# Mutating a minibinder against a YCII-related domain-containing protein

The target is a YCII-related domain-containing protein from leotiomyceta.

Target sequence: MANKVQNEWLIIVPDAEGKLEERMRVRAAHIDNVKKHVDSGFFQMGGAMLRAQPQEQELDISGSIVVARAATAEEVLAVLKEDIYAHTGVWDLKNVQIYPVRALVLSFRIYKHTADESVHM

Starting binder: MSEERRALVEEVEALMREFAEEFERSRPRFLRAGGPPGRLFYAFYVLYQRERQLFEAAVEEGDVEALREAREAMENLREMLRELRARS

Computed backbone of the complex, before any changes:
């Protein structure tokens, strides 16, 4: 089958408990890996999931949000498992959420300064 | 083109207000639910914040193609929020 427009996926990867310092320690390597996938078009968007939002205090979610183009969710998961956040246990991959979405991200912009931000106020 | 640009900006601003209103109406329900639905609900807010930043840059630069992309992105995000609300 010729590769038609690939599916898009919204991925929510929660952080494992107690991993904030480790996340910050390895962030640069994670961002370098993310940039590689952005350059290839595999990641369309990536960013840190903010925990202590003024309006989101009760959700208290810390992790990563990614939009990817891939034929299957298994391809997405395989790429996530290669990331330093997976290797170091920052990501809780047991609880990853992968949802099919429509073309949400129109033009991926270089987002390297905010791809992995967490608000720790 | 100036007129077309202004109309497009107004359209996107209206979509963003609509999203924010629908999001806020749904917030208590999804905070109470928590878990996977709550995380997805929060993810939609993060995506919305991102689209706002891109929209603001497009306005400042006068980038009409980016404005059209912002409109499409907000239309899609609205549909996703409505689908999430309908499932629950």
């Amino acid at each position: 089958m010729a590769n038609k427009v690939q599916n898009e996926w919204l991925i929510i990867v929660p952080d494992a408990e107690g991993k904030l310092e480790e996340r910050m320690r390895v962030r640069a390597a994670h961002i370098d890996n993310v940039k590689k996938h952005v350059d290839s078009g595999f990641f369309q968007m990536g960013g840190a999931m903010l925990r202590a939002q003024p309006q989101e205090q009760e959700l208290d979610i810390s992790g990563s949000i990614v939009v990817a183009r891939a034929a299957t969710a298994e391809e997405v998961l395989a790429v996530l498992k290669e990331d330093i956040y997976a290797h170091t246990g920052v990501w809780d991959l047991k609880n990853v959420q992968i949802y099919p979405v429509r073309a949400l991200v129109l033009s991926f912009r270089i987002y390297k300064h905010t791809a992995d931000e967490s608000v720790h106020m | 083109m100036s007129e077309e640009r202004r109309a497009l900006v107004e359209e996107v601003e209206a979509l963003m207000r609509e999203f924010a209103e629908e999001f806020e109406r749904s917030r208590p329900r999804f905070l109470r639910a928590g878990g996977p639905p709550g995380r997805l609900f929060y993810a939609f807010y993060v995506l919305y914040q991102r689209e706002r930043q891109l929209f603001e840059a497009a306005v400042e630069e006068g980038d009409v193609e980016a404005l059209r992309e912002a409109r499409e992105a907000m239309e899609n995000l609205r549909e996703m929020l409505r689908e999430l609300r309908a499932r629950s």

Every structure and every effect on binding described here comes from a computer prediction, not from measurement.

## 1. Binder positions 47 and 51

The first candidate, p.Leu47Tyr with p.Glu51Leu, comes out behind the starting design in the prediction. The binder's Leu47 originally rests against the target's Leu10, Met45 and Leu104, while Glu51 only grazes target Leu104. The candidate cannot be placed reliably, perhaps because a large ring with a hydroxyl fits that hydrophobic patch poorly.

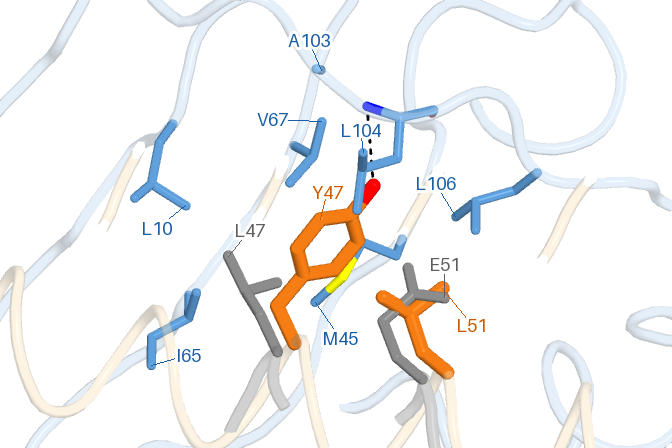
Binder p.Leu47Tyr and p.Glu51Leu near target Leu10, Met45 and Leu104, with old side chains gray, new ones orange and target residues blue. Only one of the repeated predictions is pictured each time, with dashes for its possible hydrogen bonds; only those that persist from model to model count as bonds in the text.

## 2. Binder positions 27, 50, 69 and 72

Together, p.Arg27Ser, p.Arg50Lys, p.Glu69Gln and p.Glu72Asp come out behind in the prediction. Arg50 lies against target Met45 and Tyr111 and hydrogen-bonds to Thr114, both glutamates touch target Leu106, and Arg27 has no lasting partner. Even modest changes in reach or charge might disturb these contacts, but no dependable pose emerges to show which.

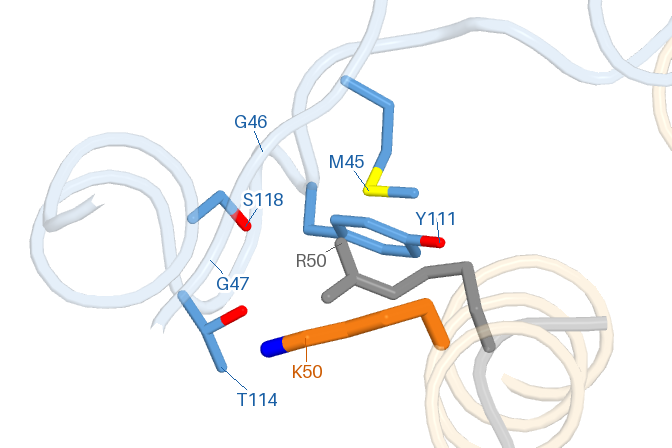
Binder p.Arg50Lys near target Met45, Tyr111 and Thr114.

## 3. Binder positions 45 and 53

With p.Tyr45Leu and p.Gln53Glu, the candidate comes out far behind in the prediction. Its position on the target becomes uncertain. Neither original residue holds a steady contact, so the contacts do not explain the drop.

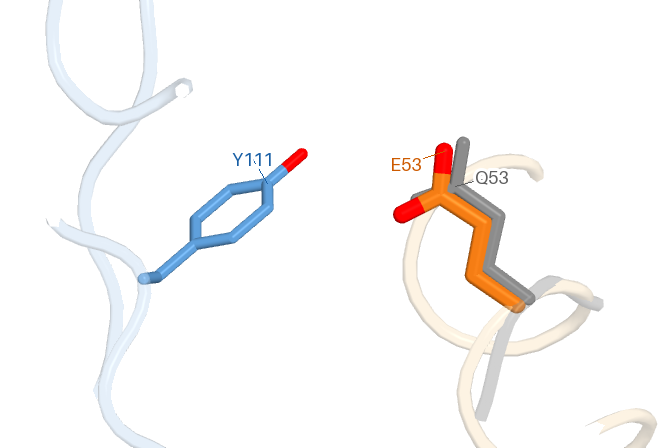
Binder p.Gln53Glu near target Tyr111, overlaid on the earlier pose.

## 4. Binder positions 39, 40, 54 and 73

Combining p.Arg39Leu, p.Leu40Met, p.Leu54Ala and p.Ala73Ile leaves the candidate far behind in the prediction. Originally Arg39 touches target Ile12 and hydrogen-bonds to Gln97, Leu40 meets Ile12 and Tyr99, Leu54 meets Arg109, and Ala73 brushes Leu104. A leucine side chain cannot supply Arg39's hydrogen bond, which is one possible reason the model finds no convincing arrangement.

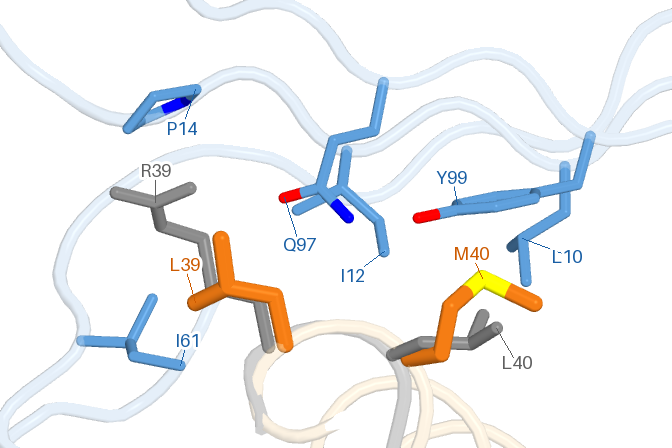
Binder p.Arg39Leu and p.Leu40Met near target Ile12, Gln97 and Tyr99, overlaid on the earlier pose.

## 5. Binder positions 31, 40 and 51

The candidate carrying p.Leu31Ala, p.Leu40Val and p.Glu51Leu comes out ahead in the prediction and becomes the running best. Val40 keeps target Ile12 and Tyr99, and position 31 stays out of contact. The binder shifts, bringing Leu51 and Leu54 onto target Leu106 and Arg39 onto Met49, while Leu47 leaves target Leu104, Glu72 leaves Leu106, and Arg39 keeps its bond to Gln97 but no longer packs there.

Replacing a charge with leucine beside hydrophobic Leu106 plausibly helps. Since candidate 1 also carried Leu51, suspicion there moves toward Tyr47.

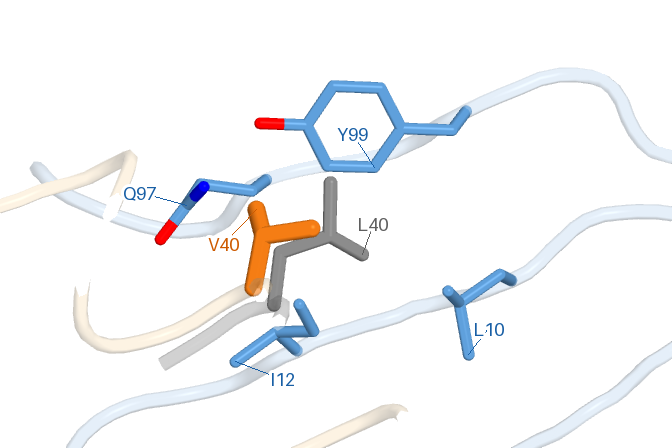
Binder p.Leu40Val near target Ile12 and Tyr99.

## 6. Binder positions 24 and 69

Adding p.Glu24Asp and p.Glu69Lys puts the candidate behind the running best in the prediction. Glu69 hydrogen-bonds to the backbone and side chain of target Ser107, whereas Lys69 finds no partner, and position 24 is out of contact either way. Losing those bonds may matter in this pose, despite a new salt bridge from binder Asp63 to target Arg109.

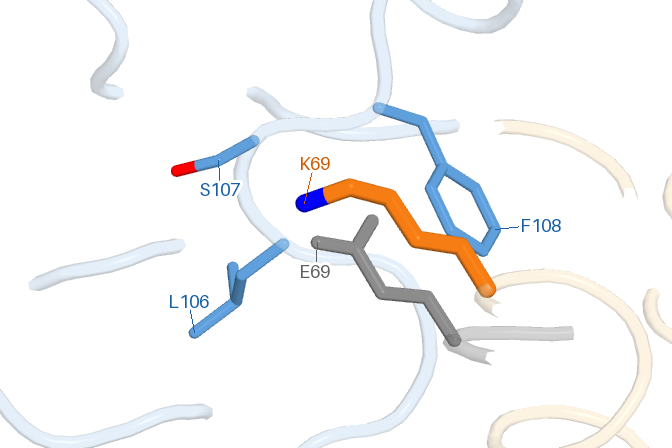
Binder p.Glu69Lys near target Leu106 and Ser107.

## 7. Binder positions 14 and 50

The pair p.Ala14Glu and p.Arg50Phe comes out behind in the prediction. Arg50 now touches target Met45 and Thr114 and hydrogen-bonds to the Gly46 backbone, but Phe50 keeps only Met45. Binder Arg39 also slips off target Met49, and position 14 makes no steady contact. In these surroundings, the ring seems to gain too little to replace the hydrogen bond.

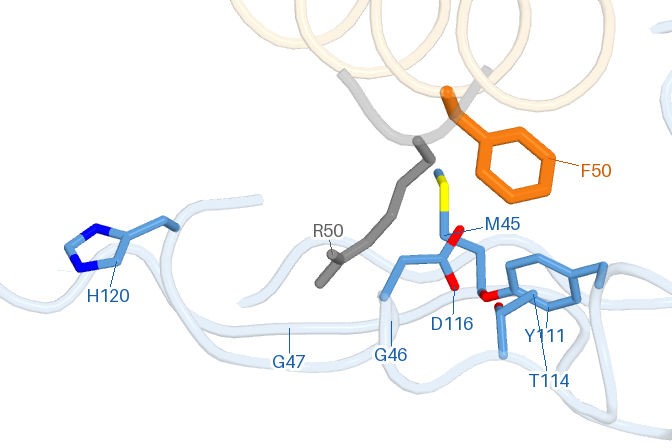
Binder p.Arg50Phe near target Met45, Gly46 and Thr114.

## 8. Binder positions 45, 47, 50 and 80

Next, p.Tyr45Ile, p.Leu47Ile, p.Arg50Gln and p.Met80Trp come out behind in the prediction. Leu47 covers target Leu10 and Met45, Arg50 bonds to Gly46, and Met80 meets Val101 and Leu104, while Tyr45 has no steady partner. The altered branching at 47, shorter reach at 50 or extra bulk at 80 could each spoil the fit, and the pose is too uncertain to tell.

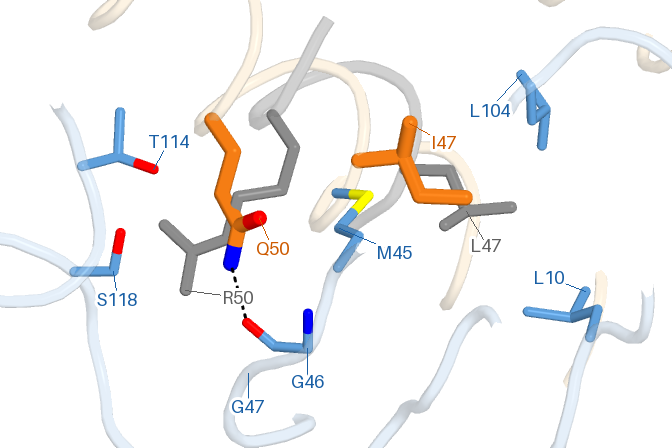
Binder p.Arg50Gln and p.Leu47Ile near target Leu10, Met45 and Gly46.

## 9. Binder positions 39 and 76

The mutations p.Arg39Gln and p.Asn76Tyr send the candidate far behind in the prediction. Arg39 spans target Ile12, Pro14 and Met49 and hydrogen-bonds to Gln97, while Asn76 bonds to the backbone of target Arg102. The replacements can form hydrogen bonds too, but probably have the wrong reach, and no clear binding mode remains.

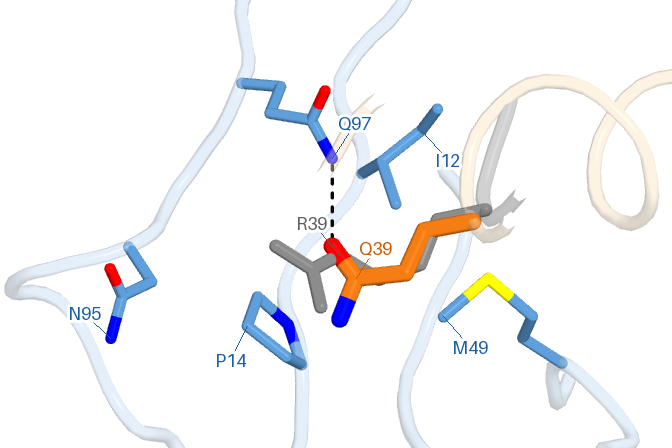
Binder p.Arg39Gln near target Ile12, Pro14, Met49 and Gln97.

## 10. Binder positions 40, 42, 46 and 50

With p.Val40Leu, p.Tyr42Leu, p.Val46Asn and p.Arg50Phe, the candidate comes out ahead in the prediction and takes over as the running best. Position 46 trades packing on target Ile65 for contact with Met49 and a hydrogen bond to the Leu50 backbone. Phe50 now spreads over target Met45, Gly46, Gly47 and Ile65. The restored Leu40 keeps target Ile12 and Tyr99, and position 42 moves from target Gln53 to Arg51. Binder Leu47 picks up target Ile65 as Ala43 loses it, and Arg39 leaves Met49.

Glycines have no side chains, so they offer a ring a flat resting place. Phe50 reaches them here but not in candidate 7, suggesting that its value depends on its neighbours.

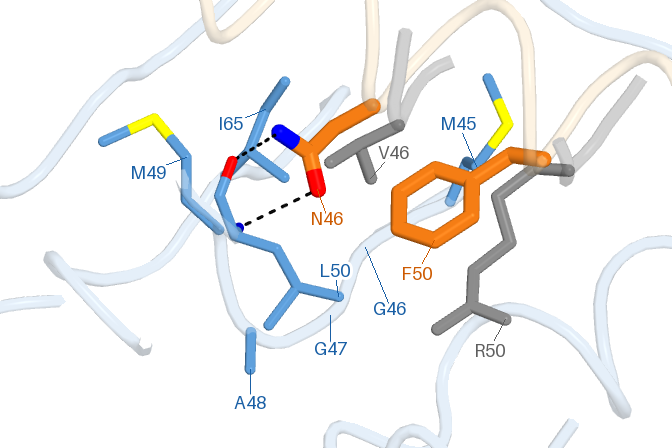
Binder p.Arg50Phe and p.Val46Asn near target Gly46, Gly47, Met49, Leu50 and Ile65.

## 11. Binder positions 27, 39, 45 and 73

The set p.Arg27Met, p.Arg39Lys, p.Tyr45His and p.Ala73Met comes out far behind in the prediction. The binder shifts, and Lys39 bonds to target Tyr99 through backbone, giving up Arg39's contacts with Pro14 and Gln97. Position 73 leaves target Leu104 and only skims Met45, while Met27 and His45 have no steady partners. Binder Pro36, Leu40 and Leu42 lose target Gln97, Ile12 and Arg51, respectively. Positive charge alone seems insufficient at 39, although the bulkier Met73 could also drive the shift.

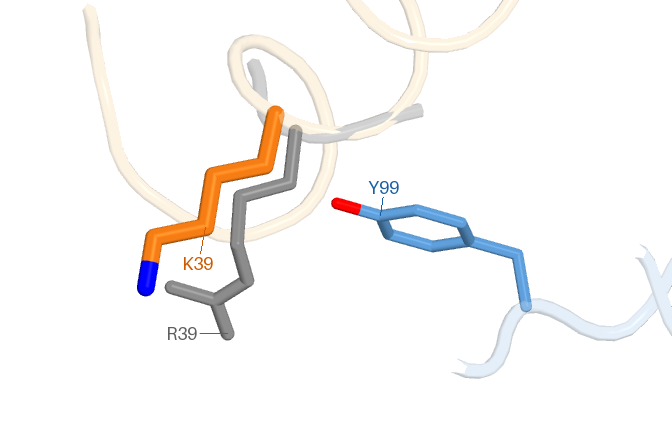
Binder p.Arg39Lys near target Tyr99, with the old binder overlaid on the new pose.

## 12. Binder positions 31, 51, 54 and 69

Introducing p.Ala31Glu, p.Leu51Ala, p.Leu54Ala and p.Glu69Arg brings the candidate out ahead in the prediction, making it the running best. Position 54 exchanges target Leu106 and Ile110 for Tyr111. Ala51 drops faint contacts with target Leu104 and Leu106, Arg69 gives up the bond to Ser107, and Glu31 touches nothing steadily. Binder Ala73 also loosens from target Leu104.

The contacts do not readily explain the gain. They do suggest that the Ser107 bond lost in candidate 6 is dispensable, and that Ala54 need not have been the problem in candidate 4.

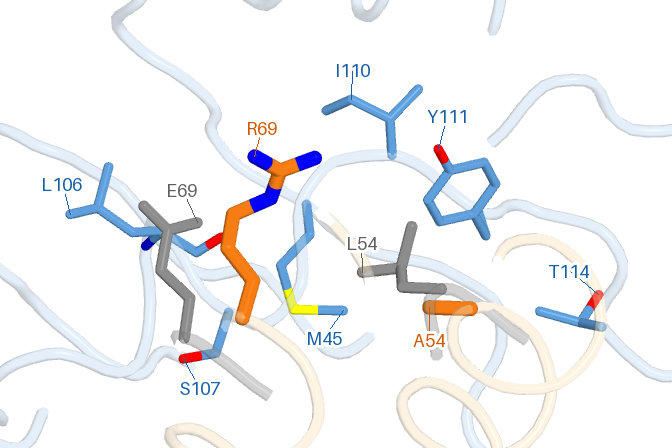
Binder p.Leu54Ala and p.Glu69Arg near target Leu106, Ser107, Ile110 and Tyr111.

## 13. Binder positions 36, 39 and 80

A candidate with p.Pro36Ser, p.Arg39Phe and p.Met80Leu comes out far behind in the prediction. Ser36 preserves the backbone bond to target Gln97. Phe39 packs broadly against target Ile12, Val13, Pro14, Met49 and Ser62 but lacks arginine's bond to Gln97, and Leu80 hardly reaches Met80's partners, Val101 and Leu104. Binder Phe50 loses target Gly46, and Asn76 loses its bond to Ala103. Wider packing at one site apparently cannot offset these losses.

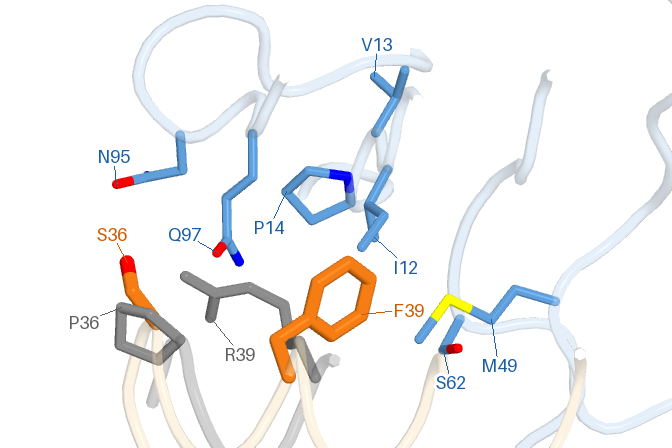
Binder p.Arg39Phe and p.Pro36Ser near target Ile12, Pro14, Met49 and Gln97.

## 14. Binder positions 43, 50, 51 and 54

The prediction puts p.Ala43Leu, p.Phe50His, p.Ala51Glu and p.Ala54Arg far behind the running best. Ala43 sits against target Ile12, Phe50 covers Met45 through Gly47, and Ala54 meets Tyr111, while Ala51 is free. Enlarging the alanines may crowd the interface, and histidine makes the ring more polar, though no trustworthy structure confirms either idea.

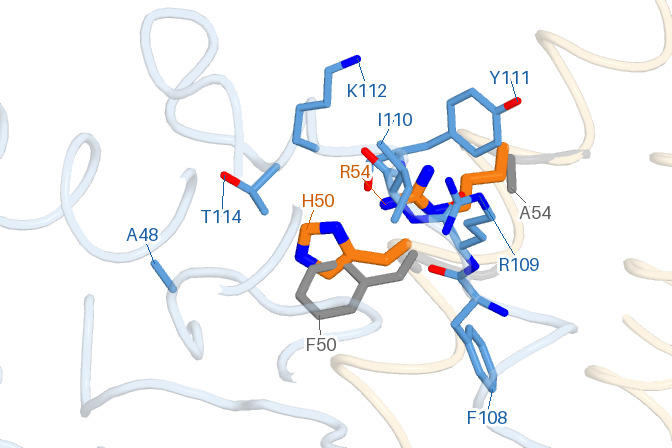
Binder p.Phe50His and p.Ala54Arg near target Ala48, Arg109 and Tyr111, overlaid on the earlier pose.

## 15. Binder positions 43, 50, 72 and 76

Far behind in the prediction is also where p.Ala43Val, p.Phe50Trp, p.Glu72Tyr and p.Asn76Phe come out. Each enlarges a contact residue: Ala43 on target Ile12, Phe50 on the glycines, and Glu72 and Asn76 on Ala103. Phenylalanine also cannot make Asn76's hydrogen bond to that residue's backbone. Overcrowding is a reasonable guess for why the model cannot settle on a placement.

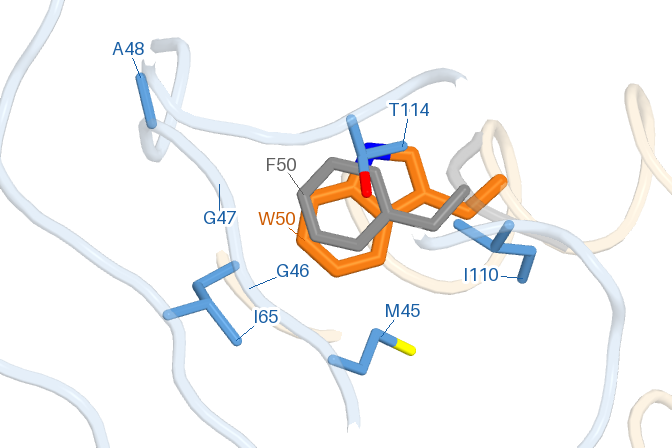
Binder p.Phe50Trp near target Met45, Gly46, Gly47 and Ile65.

## 16. Binder positions 40, 73 and 80

With p.Leu40Gln, p.Ala73Asp and p.Met80Lys, the candidate comes out far behind in the prediction. Where Ala73 brushed target Leu104, Asp73 hydrogen-bonds to Leu106 and Ser107. However, Gln40 keeps target Tyr99 but loses Ile12, and Lys80 abandons Val101 and Leu104. Binder Phe50 and Glu72 lose target Gly46 and Ala103, respectively. The new hydrogen bonds seem a poor trade for hydrophobic packing.

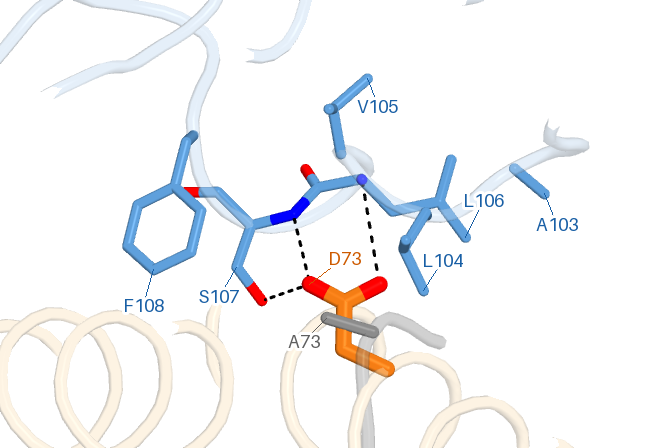
Binder p.Ala73Asp near target Leu104, Leu106 and Ser107.

## 17. Binder positions 57 and 70

The pair p.Ala57Glu and p.Ala70Ile comes out ahead in the prediction and is kept as the running best. Neither alanine has a steady partner, but Glu57 forms a salt bridge with target Arg109 and Ile70 nestles against target Leu106. Matching charge to opposite charge and one hydrophobic side chain to another, with no contacts given up, probably explains the gain, though their shares cannot be separated.

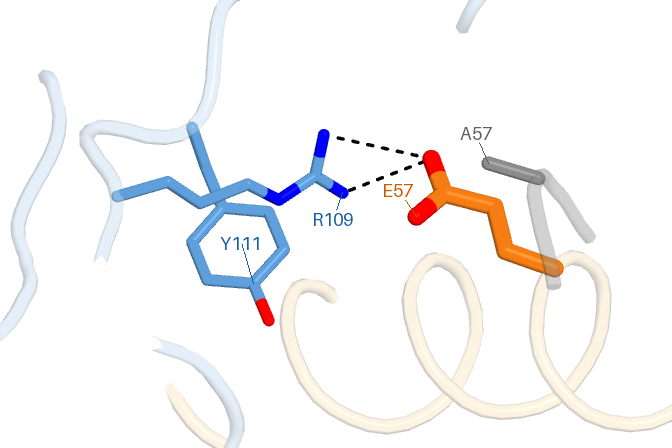
Binder p.Ala57Glu near target Arg109 and Tyr111.

## 18. Binder positions 45, 47 and 56

Together, p.Tyr45Ile, p.Leu47Glu and p.Glu56Lys come out far behind in the prediction. Tyr45 now touches target Gln53 and Leu47 rests on target Leu10, while Glu56 has no steady partner. Burying a charge against leucine is usually costly, which may be why the complex is no longer well defined.

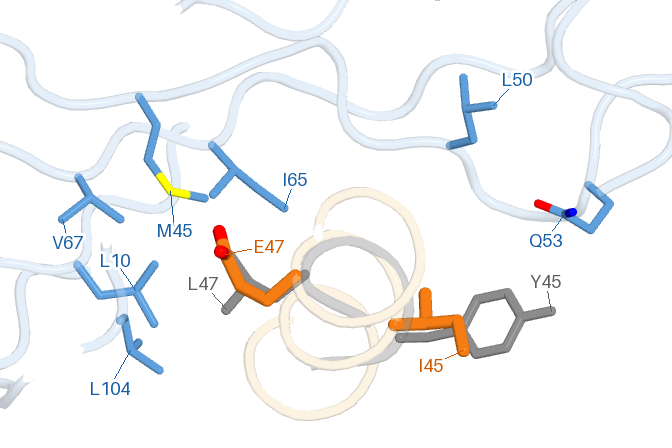
Binder p.Leu47Glu and p.Tyr45Ile near target Leu10, Met45 and Gln53, overlaid on the earlier pose.

## 19. Binder positions 43, 47 and 50

The combination p.Ala43Tyr, p.Leu47Met and p.Phe50Asn comes out far behind in the prediction. Ala43 fits against target Ile12 and Ile65, Leu47 against Leu10, and Phe50 against Gly46, Gly47, Tyr111 and His113. Tyrosine probably needs too much room and asparagine covers too little surface, but the model offers no reliable pose to check.

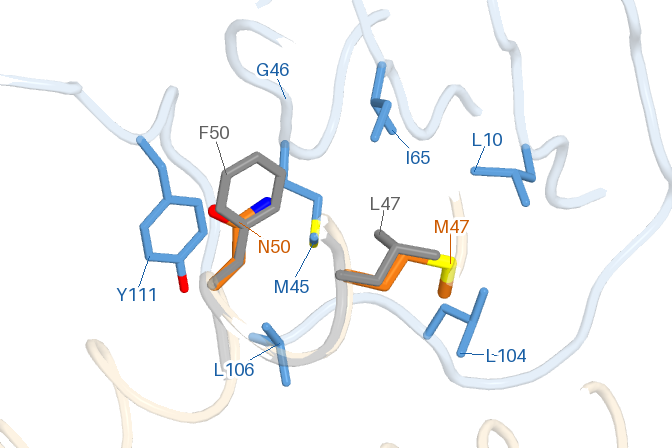
Binder p.Phe50Asn and p.Leu47Met near target Leu10, Gly46 and Tyr111, overlaid on the earlier pose.

## What the predictions favor

Candidate 17 is the overall best, with a confidently modelled interface, and comes out far ahead of the start in the prediction. Its net mutations are p.Leu31Glu, p.Tyr42Leu, p.Val46Asn, p.Arg50Phe, p.Glu51Ala, p.Leu54Ala, p.Ala57Glu, p.Glu69Arg and p.Ala70Ile.

Final binder: MSEERRALVEEVEALMREFAEEFERSRPRFERAGGPPGRLFLAFYNLYQFARQAFEEAVEEGDVEALRRIREAMENLREMLRELRARS

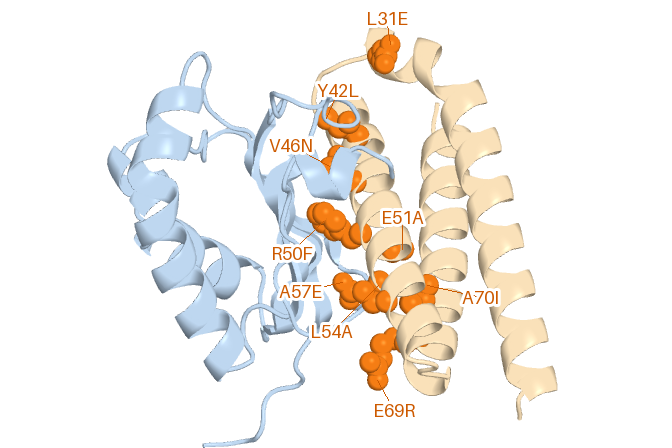
The final complex, with the target pale blue, the binder pale orange and side chains that differ from the start as orange spheres.

Because mutations arrive in groups, the preferences at single positions are inferences. Along the binder's second helix, the predictions favor a hydrophobic face on the target's strands: leucine or valine at 40 for target Ile12 and Tyr99, a small alanine at 43 for Ile12 and Ile65, and leucine at 47 for Leu10. Phe50 suits target Gly46 and Gly47 when accompanied by Leu42 and Asn46. Alanines suffice at 51 and 54, and the third helix adds Ile70, Ala73 and Met80 against target Leu106, Leu104 and Val101.

The favored polar residues have specific partners: binder Arg39 with target Gln97, Asn46 with the Leu50 backbone, Asn76 with the backbone at Arg102 or Ala103, and Glu57 with Arg109.

Every candidate that replaces binder Arg39, Ala43, Tyr45, Leu47, Asn76 or Met80 falls behind in the prediction. The computed results argue against bulk at 43, polar or charged side chains at 40, 47 and 80, and new contacts bought at the expense of established ones.